# Side-chain changes in a minibinder against mitochondrial inner membrane protease subunit 2

Target, the Sordariomycetes protease subunit: MAVRSVWNRVRINQRWRAFGDFSFYMFYFATWIPVVVMLKSYVGEVVSINGPSMYPYLNSDKDSSLRRDLVWSYKFRPQEGLARGMIITFWSPLDPEKVVVKRIIGLEGDIIRTREPYPARTVQVPVGHIWVEGDGAARDTLDSETYGPISTGLVIGKATHILWPLHKAGRIKWWEYAGKFRNPEGRMQ

Starting binder, 65 residues: QERLERELEKELKARRVLEIPKRMFRESNREMRKPVGSPRAEEERRRRIQRIHERARKEFQAVQQ

Co-folded model of the target and the binder:
Amino acid sequence: MAVRSVWNRVRINQRWRAFGDFSFYMFYFATWIPVVVMLKSYVGEVVSINGPSMYPYLNSDKDSSLRRDLVWSYKFRPQEGLARGMIITFWSPLDPEKVVVKRIIGLEGDIIRTREPYPARTVQVPVGHIWVEGDGAARDTLDSETYGPISTGLVIGKATHILWPLHKAGRIKWWEYAGKFRNPEGRMQ
Amino acid sequence: QERLERELEKELKARRVLEIPKRMFRESNREMRKPVGSPRAEEERRRRIQRIHERARKEFQAVQQ
Repeated sequence: MAVRSVWNRVRINQRWRAFGDFSFYMFYFATWIPVVVMLKSYVGEVVSINGPSMYPYLNSDKDSSLRRDLVWSYKFRPQEGLARGMIITFWSPLDPEKVVVKRIIGLEGDIIRTREPYPARTVQVPVGHIWVEGDGAARDTLDSETYGPISTGLVIGKATHILWPLHKAGRIKWWEYAGKFRNPEGRMQ
Repeated sequence: QERLERELEKELKARRVLEIPKRMFRESNREMRKPVGSPRAEEERRRRIQRIHERARKEFQAVQQ
């Protein structure tokens, strides 16, 4: 009985154990794929913000080349709990493959004083729809002033946190938005 | 005579322009009333609603031409 026979069994055993450990880790990683898919589908995802429509709140460094803000889009029950001032992600009514980010300015039943290029001076937001606008200059923004109210069914998620850049990272405080909701019955002084 | 026909055509065009968004809202709300039980079904509903909006936009542009 040769000593090399024992050594060969030990080496083979170590190779099989290492191979089995690798397969075991690959199998464990594979069992997490459905969990990640469910998380992305039900809870949220990271979204890269492109373009100037939310400038200066998002993409404040747009002139410095390719830097783009990353935000967390919370996707759980996206049609529920929508409020004025929230920033949402939704399917563009202009481009079937494009996801866009805008701020909710009006909810269903609100009467909105519109701006160019919308043809009517005022609009009442229909049931099941919202009025969205970008924070940027009106000429640079394709929002409800261009395509009208959008169905809440297009909403993918709510932008809840800025993840990048780090100096802006944190919770998006949509309830502190002091912008113009354009009061339809406001008194003019 | 011809002026009256021109005025009638303008009125019919204006009426069509007003009806396009009304139909879009109605069709979108109909899709939202359909029950969905999974994220996949919700995504498919979003795509159907997206197509409703796209069609209405194209019709609006065609009438404005």

The binder began with two helices against a site made largely of loops. Helix 1 lay on target Pro126, Val127, His129 and Pro149, while helix 2 met the target's Trp91–Pro96 stretch and its Ser151 and Leu154. All structures and binding outcomes here were computed, and none was measured.

Each mutant was made from the running best, initially the starting binder. Residues belong to the binder unless assigned to the target.

## Helix 2 and the loop around target Pro93

The first mutant, Glu54→His + Arg57→Tyr, was predicted to be affinity-enhancing. Glu54 had only grazed the target, whereas His54 hydrogen-bonded to the backbone of target Pro93 and Leu94. Tyr57 kept the arginine's contact with target Leu94 and added target Thr146 and Tyr147, a patch that plausibly suits an aromatic ring. Both mutations were carried forward, their separate contributions unknown.

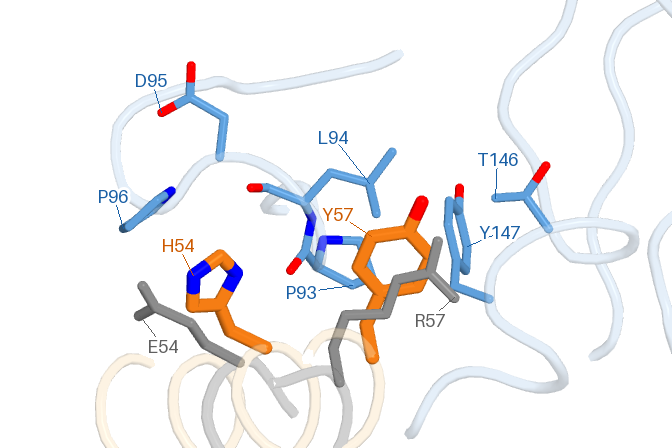
Glu54→His + Arg57→Tyr near target Pro93, Leu94, Thr146 and Tyr147, with old side chains gray, new ones orange and target residues blue. Only one of the repeated predictions is pictured each time, with dashes for its possible hydrogen bonds; the discussion ignores those that don't recur across predictions.

With Arg46→Val + His53→Val, the modelled binder underperformed the running best. Val46 still touched target Trp91 but no longer reached target Leu154. His53 had nestled among target Pro93, Ile150, Ser151 and Leu154, hydrogen-bonding to the serine's backbone; Val53 kept only the proline contact. Short, nonpolar valine probably left this region underfilled.

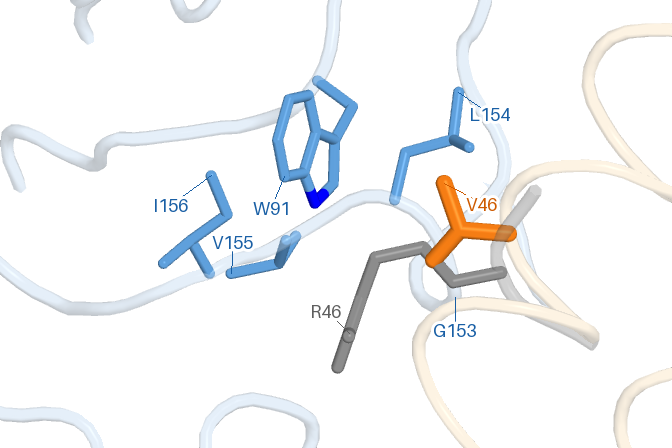
Arg46→Val near target Trp91, Leu154 and Ile156.

## Both helices around target Pro126 and Pro149

Phe25→Met + His53→Leu seemed to diminish predicted affinity. On helix 1, Met25 retained target Pro126 and His129 but lost target Pro149. Leu53 rested on target Pro93 and Ile150, yet its side chain could not form histidine's hydrogen bond. Either mutation could have been responsible.

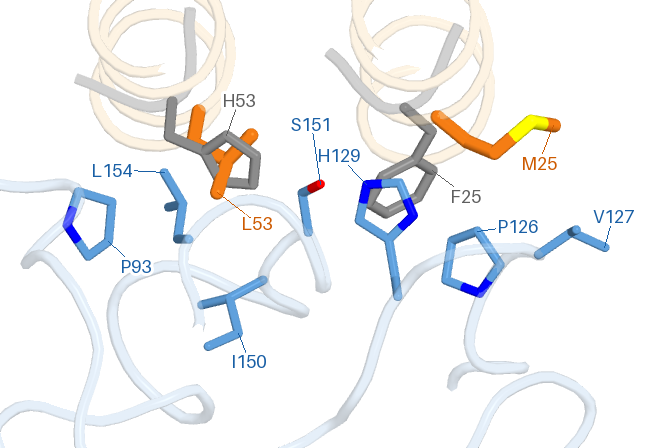
Phe25→Met + His53→Leu near target Pro93, Pro126, His129 and Ser151.

For Phe25→Ala, computed binding improved, and the mutant became the running best. The phenyl ring had covered target Pro126, His129 and Pro149, while alanine touched only the first. Elsewhere, Val17 gained target Ala120, Met24 gained target Pro149, and Arg46 hydrogen-bonded to the backbone of target Pro96. Removing bulk may have let the helices settle more favorably.

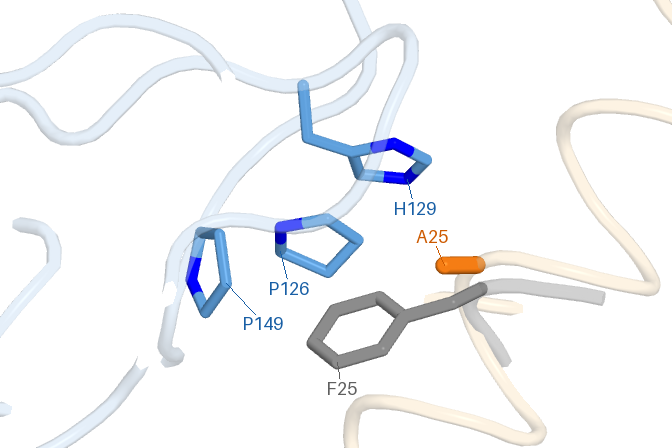
Phe25→Ala beside target Pro126, His129 and Pro149.

## The periphery and target Pro119

Leu12→Arg + Phe60→Ile was classed as affinity-neutral in the prediction and was not kept. Position 12, on helix 1, had no lasting target contact with either side chain. On helix 2, isoleucine covered target Tyr118 and Pro119 as phenylalanine had, suggesting that this patch accepted a hydrophobic group without a ring.

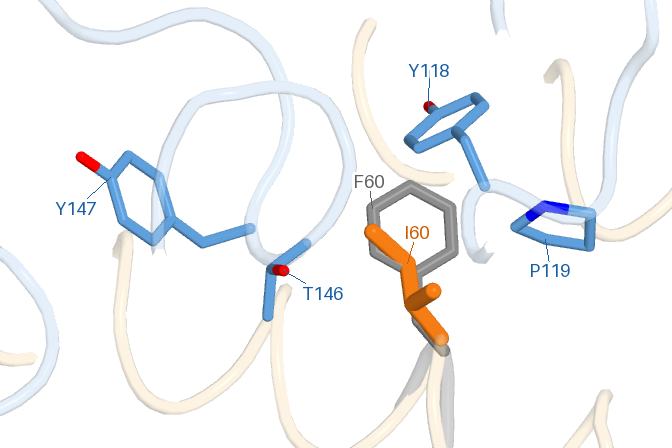
Phe60→Ile near target Tyr118, Pro119 and Tyr147.

The binder carrying Arg47→Lys + Gln64→Glu, both on helix 2, was predicted to perform like the running best, which stayed in place. Arg47's salt bridge to target Glu97 dwindled to a glancing contact with lysine, while Glu64 remained against target Pro119. Salt bridges compete with water, which may explain why losing this one had no evident cost.

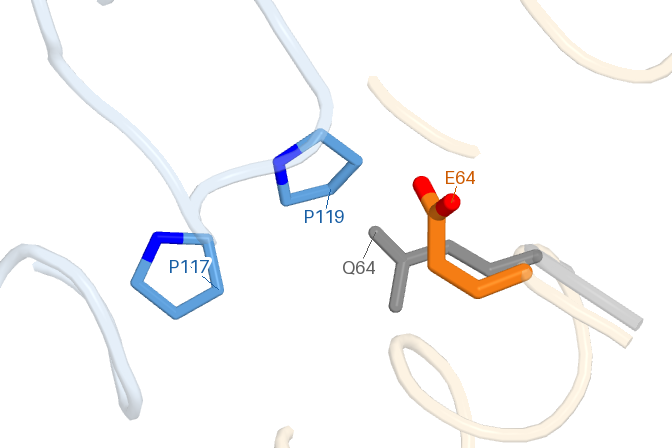
Gln64→Glu beside target Pro117 and Pro119.

Leu12→Arg alone seemed to leave computed affinity intact and was also set aside. Neither residue engaged the target steadily, so even exchanging a hydrocarbon for a positive charge apparently mattered little.

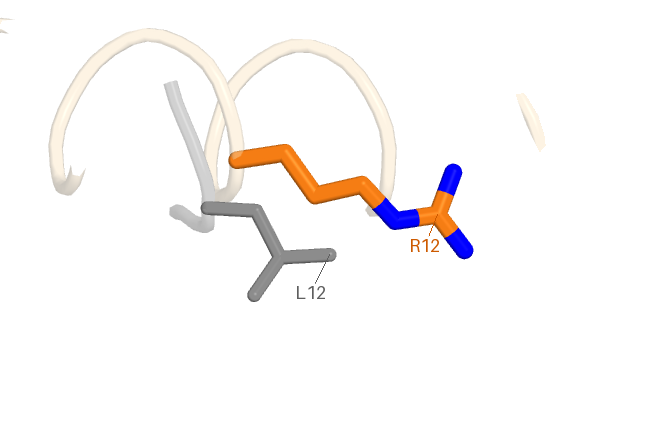
Leu12→Arg, with no target residue close enough to draw.

## Helix 1 against target Pro126 and His129

For Ala25→Met, predicted binding deteriorated relative to the running best. Methionine reached beyond alanine's partner, target Pro126, to touch target His129 as well, while Arg46 lost its hydrogen bond to target Pro96. An extra local contact can come at a price across the interface.

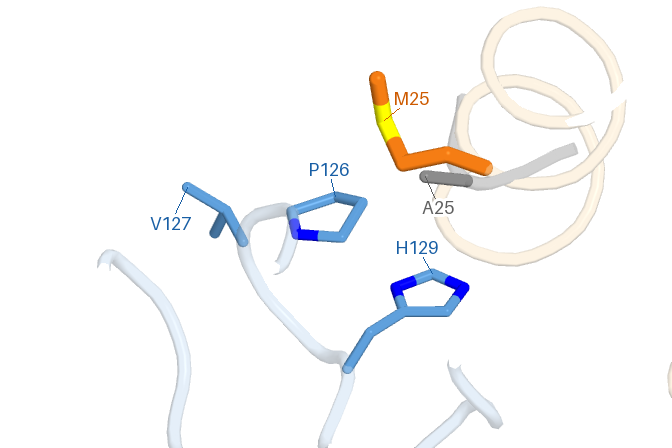
Ala25→Met near target Pro126, Val127 and His129.

The Ala25→Leu mutant was predicted to be affinity-reducing. Leucine also added target His129, and although new contacts appeared around Pro39 and Glu43, the three that had arrived with alanine vanished. Phenylalanine, methionine and leucine all ranked below alanine, suggesting that bulk here hindered the binder's seating. Ala25 stayed.

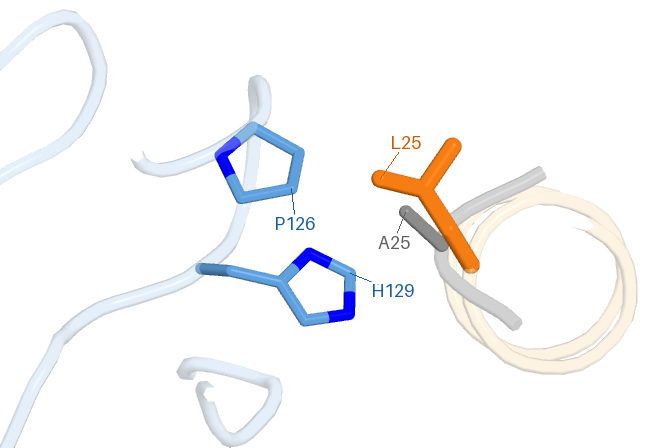
Ala25→Leu beside target Pro126 and His129.

## The target backbone around Ser92 and Ser151

With Leu18→Phe + His53→Arg, the binder was predicted to underperform the running best by a wide margin. Leu18, on helix 1, had only brushed target Ala120 and Thr122, whereas His53 had hydrogen-bonded to the backbone of target Pro149 and Ser151. The mutant could not be placed reliably, so its contacts offered no explanation. A long, charged arginine may have fitted histidine's niche poorly, but Phe18 could also have contributed.

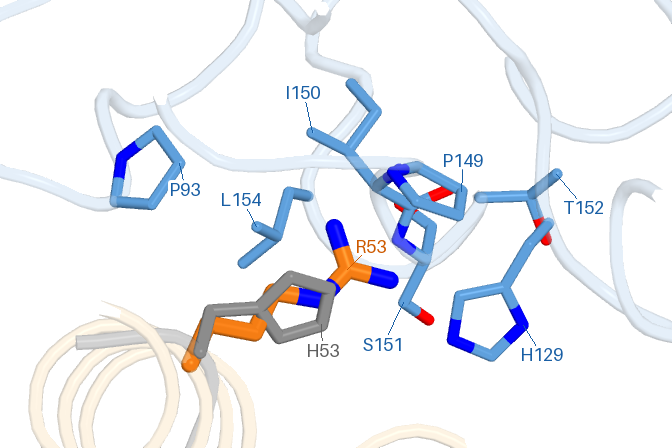
His53→Arg laid onto the earlier design's pose, near target Pro93, Pro149, Ile150 and Ser151.

Leu18→Tyr + Gln50→Tyr appeared to preserve modelled affinity and was not adopted. Tyr18 made fuller contact with target Ala120. On helix 2, Gln50 had hydrogen-bonded to the backbone of target Ser92 and Pro96; Tyr50 instead lay along target Pro93 through Pro96. Broader packing may have offset the lost bonds.

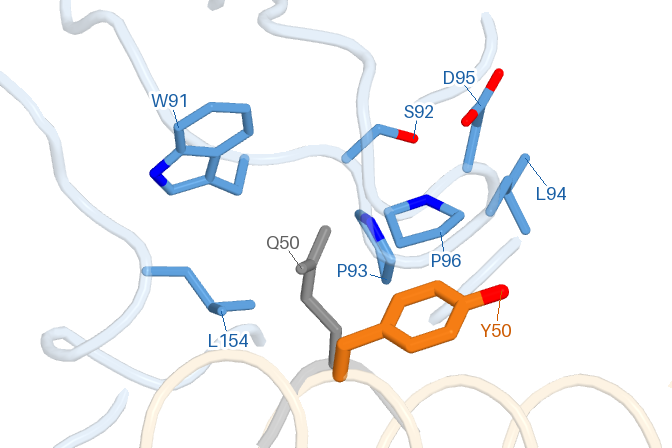
Gln50→Tyr along target Trp91 through Pro96.

For Asn29→Leu + Gln50→Asn, expected binding deteriorated. On helix 1, Leu29 replaced a hydrogen bond to the backbone of target Val127 with simple packing. Asn50, one methylene shorter than glutamine, kept the bond to target Pro96 but not that to target Ser92. Arg46's backbone bond and Arg47's salt bridge also disappeared, so the cost may have been spread over several polar contacts.

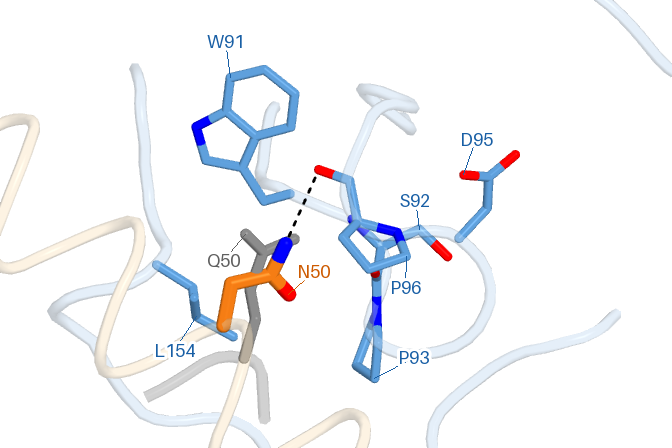
Gln50→Asn near target Ser92, Pro96 and Leu154.

## From target Tyr118 across to Leu94 and Leu154

Pro21→Glu + His54→Leu was predicted to be affinity-enhancing, and both mutations entered the running best. Pro21 had scarcely met the target, whereas Glu21 hydrogen-bonded to target Tyr118. Replacing proline, which lacks a backbone amide hydrogen, may also have steadied helix 1. Leu54 gave up the bond to target Pro93 but offered target Leu94 a nonpolar partner. Neither mutation was tested alone.

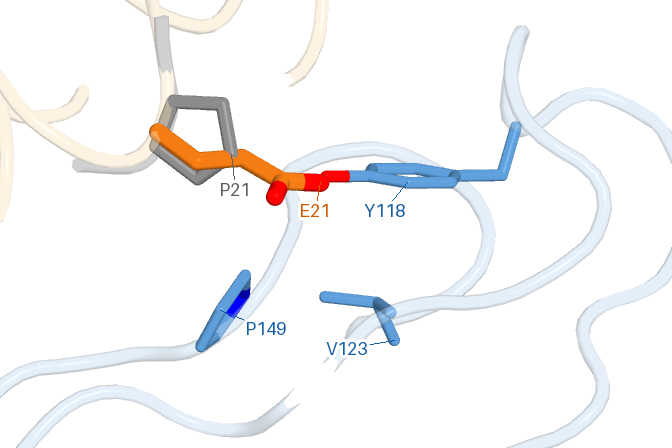
Pro21→Glu near target Tyr118, Val123 and Pro149.

With His53→Gln + Gln64→Ile, the modelled binder fell short of the running best. Gln53 kept the backbone bond to target Pro149 but lost both bonding and packing at target Ser151. Ile64 had no stable partner, whereas glutamine had bonded to the backbone of target Pro117 and touched target Pro119. Either lost attachment might account for the decline.

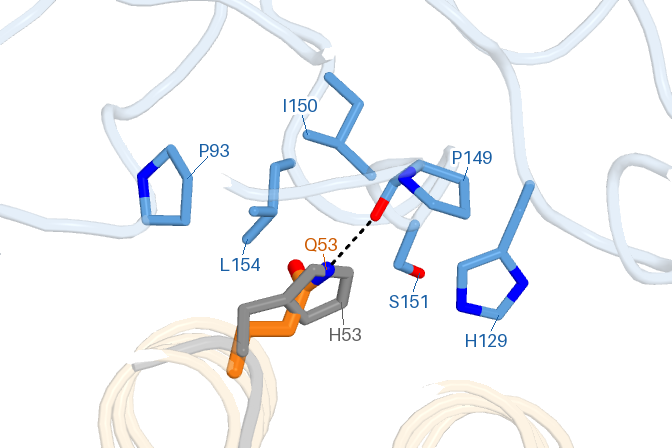
His53→Gln near target Pro93, Pro149, Ile150 and Ser151.

Asn29→Val + Ile49→Ala seemed to diminish predicted affinity sharply. Valine could not reproduce asparagine's hydrogen bond to target Val127, and on helix 2, Ala49 hardly reached target Leu154, against which isoleucine had rested. Loosening an attachment on each helix at once may explain the size of the drop.

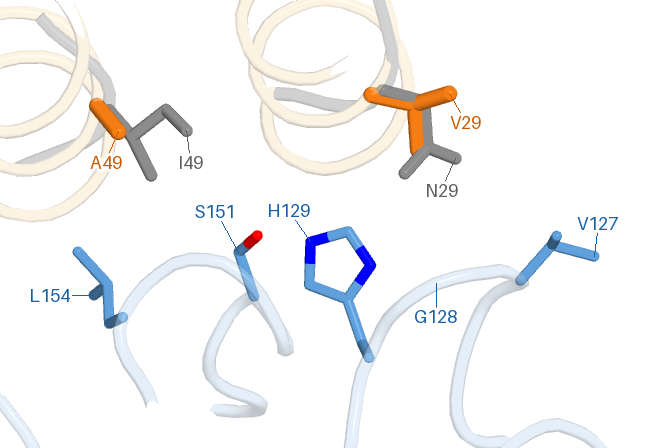
Asn29→Val + Ile49→Ala near target Val127, His129 and Leu154.

## The whole interface

The best design overall carried Pro21→Glu + Phe25→Ala + Glu54→Leu + Arg57→Tyr. Its predicted binding was far better than the starting binder's, and its interface was modelled with confidence.

Its sequence: QERLERELEKELKARRVLEIEKRMARESNREMRKPVGSPRAEEERRRRIQRIHLRAYKEFQAVQQ

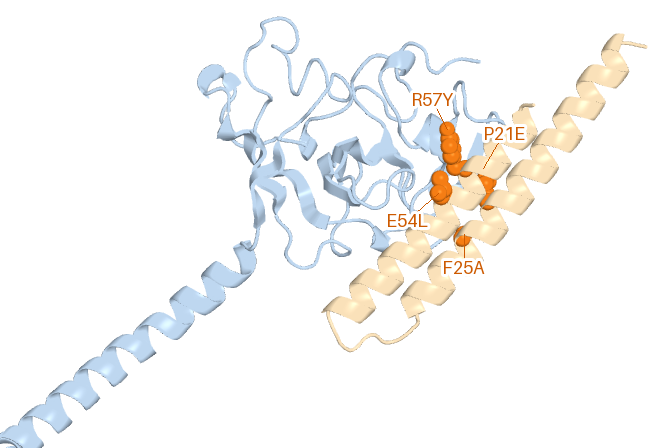
The final complex, with the target pale blue, the binder pale orange and side chains that differ from the start as orange spheres.

On helix 1, the predictions favored a small residue at 25, facing target Pro126. This was the clearest lesson because single mutations isolated it. Paired mutations pointed to hydrogen-bonding partners on either side: Glu21 for target Tyr118, and Asn29 for the backbone of target Val127.

On helix 2, they favored His53 bonding to the backbone of target Pro149 and Ser151; every mutant replacing it ranked lower, though each carried a second mutation. Around it, the preferred arrangement placed Ile49 on target Leu154, Leu54 and Tyr57 on target Leu94, and a hydrophobic residue at 60 on target Tyr118 and Pro119. Long side chains at 46 and 50 reached the target's Trp91–Pro96 stretch.

Positions 12 and 47 tolerated the changes tried. The predictions argued against bulk at 25 and, less directly, against shortening 46, 49 or 50, or trading the hydrogen bonds at 29 and 53 for nonpolar contact.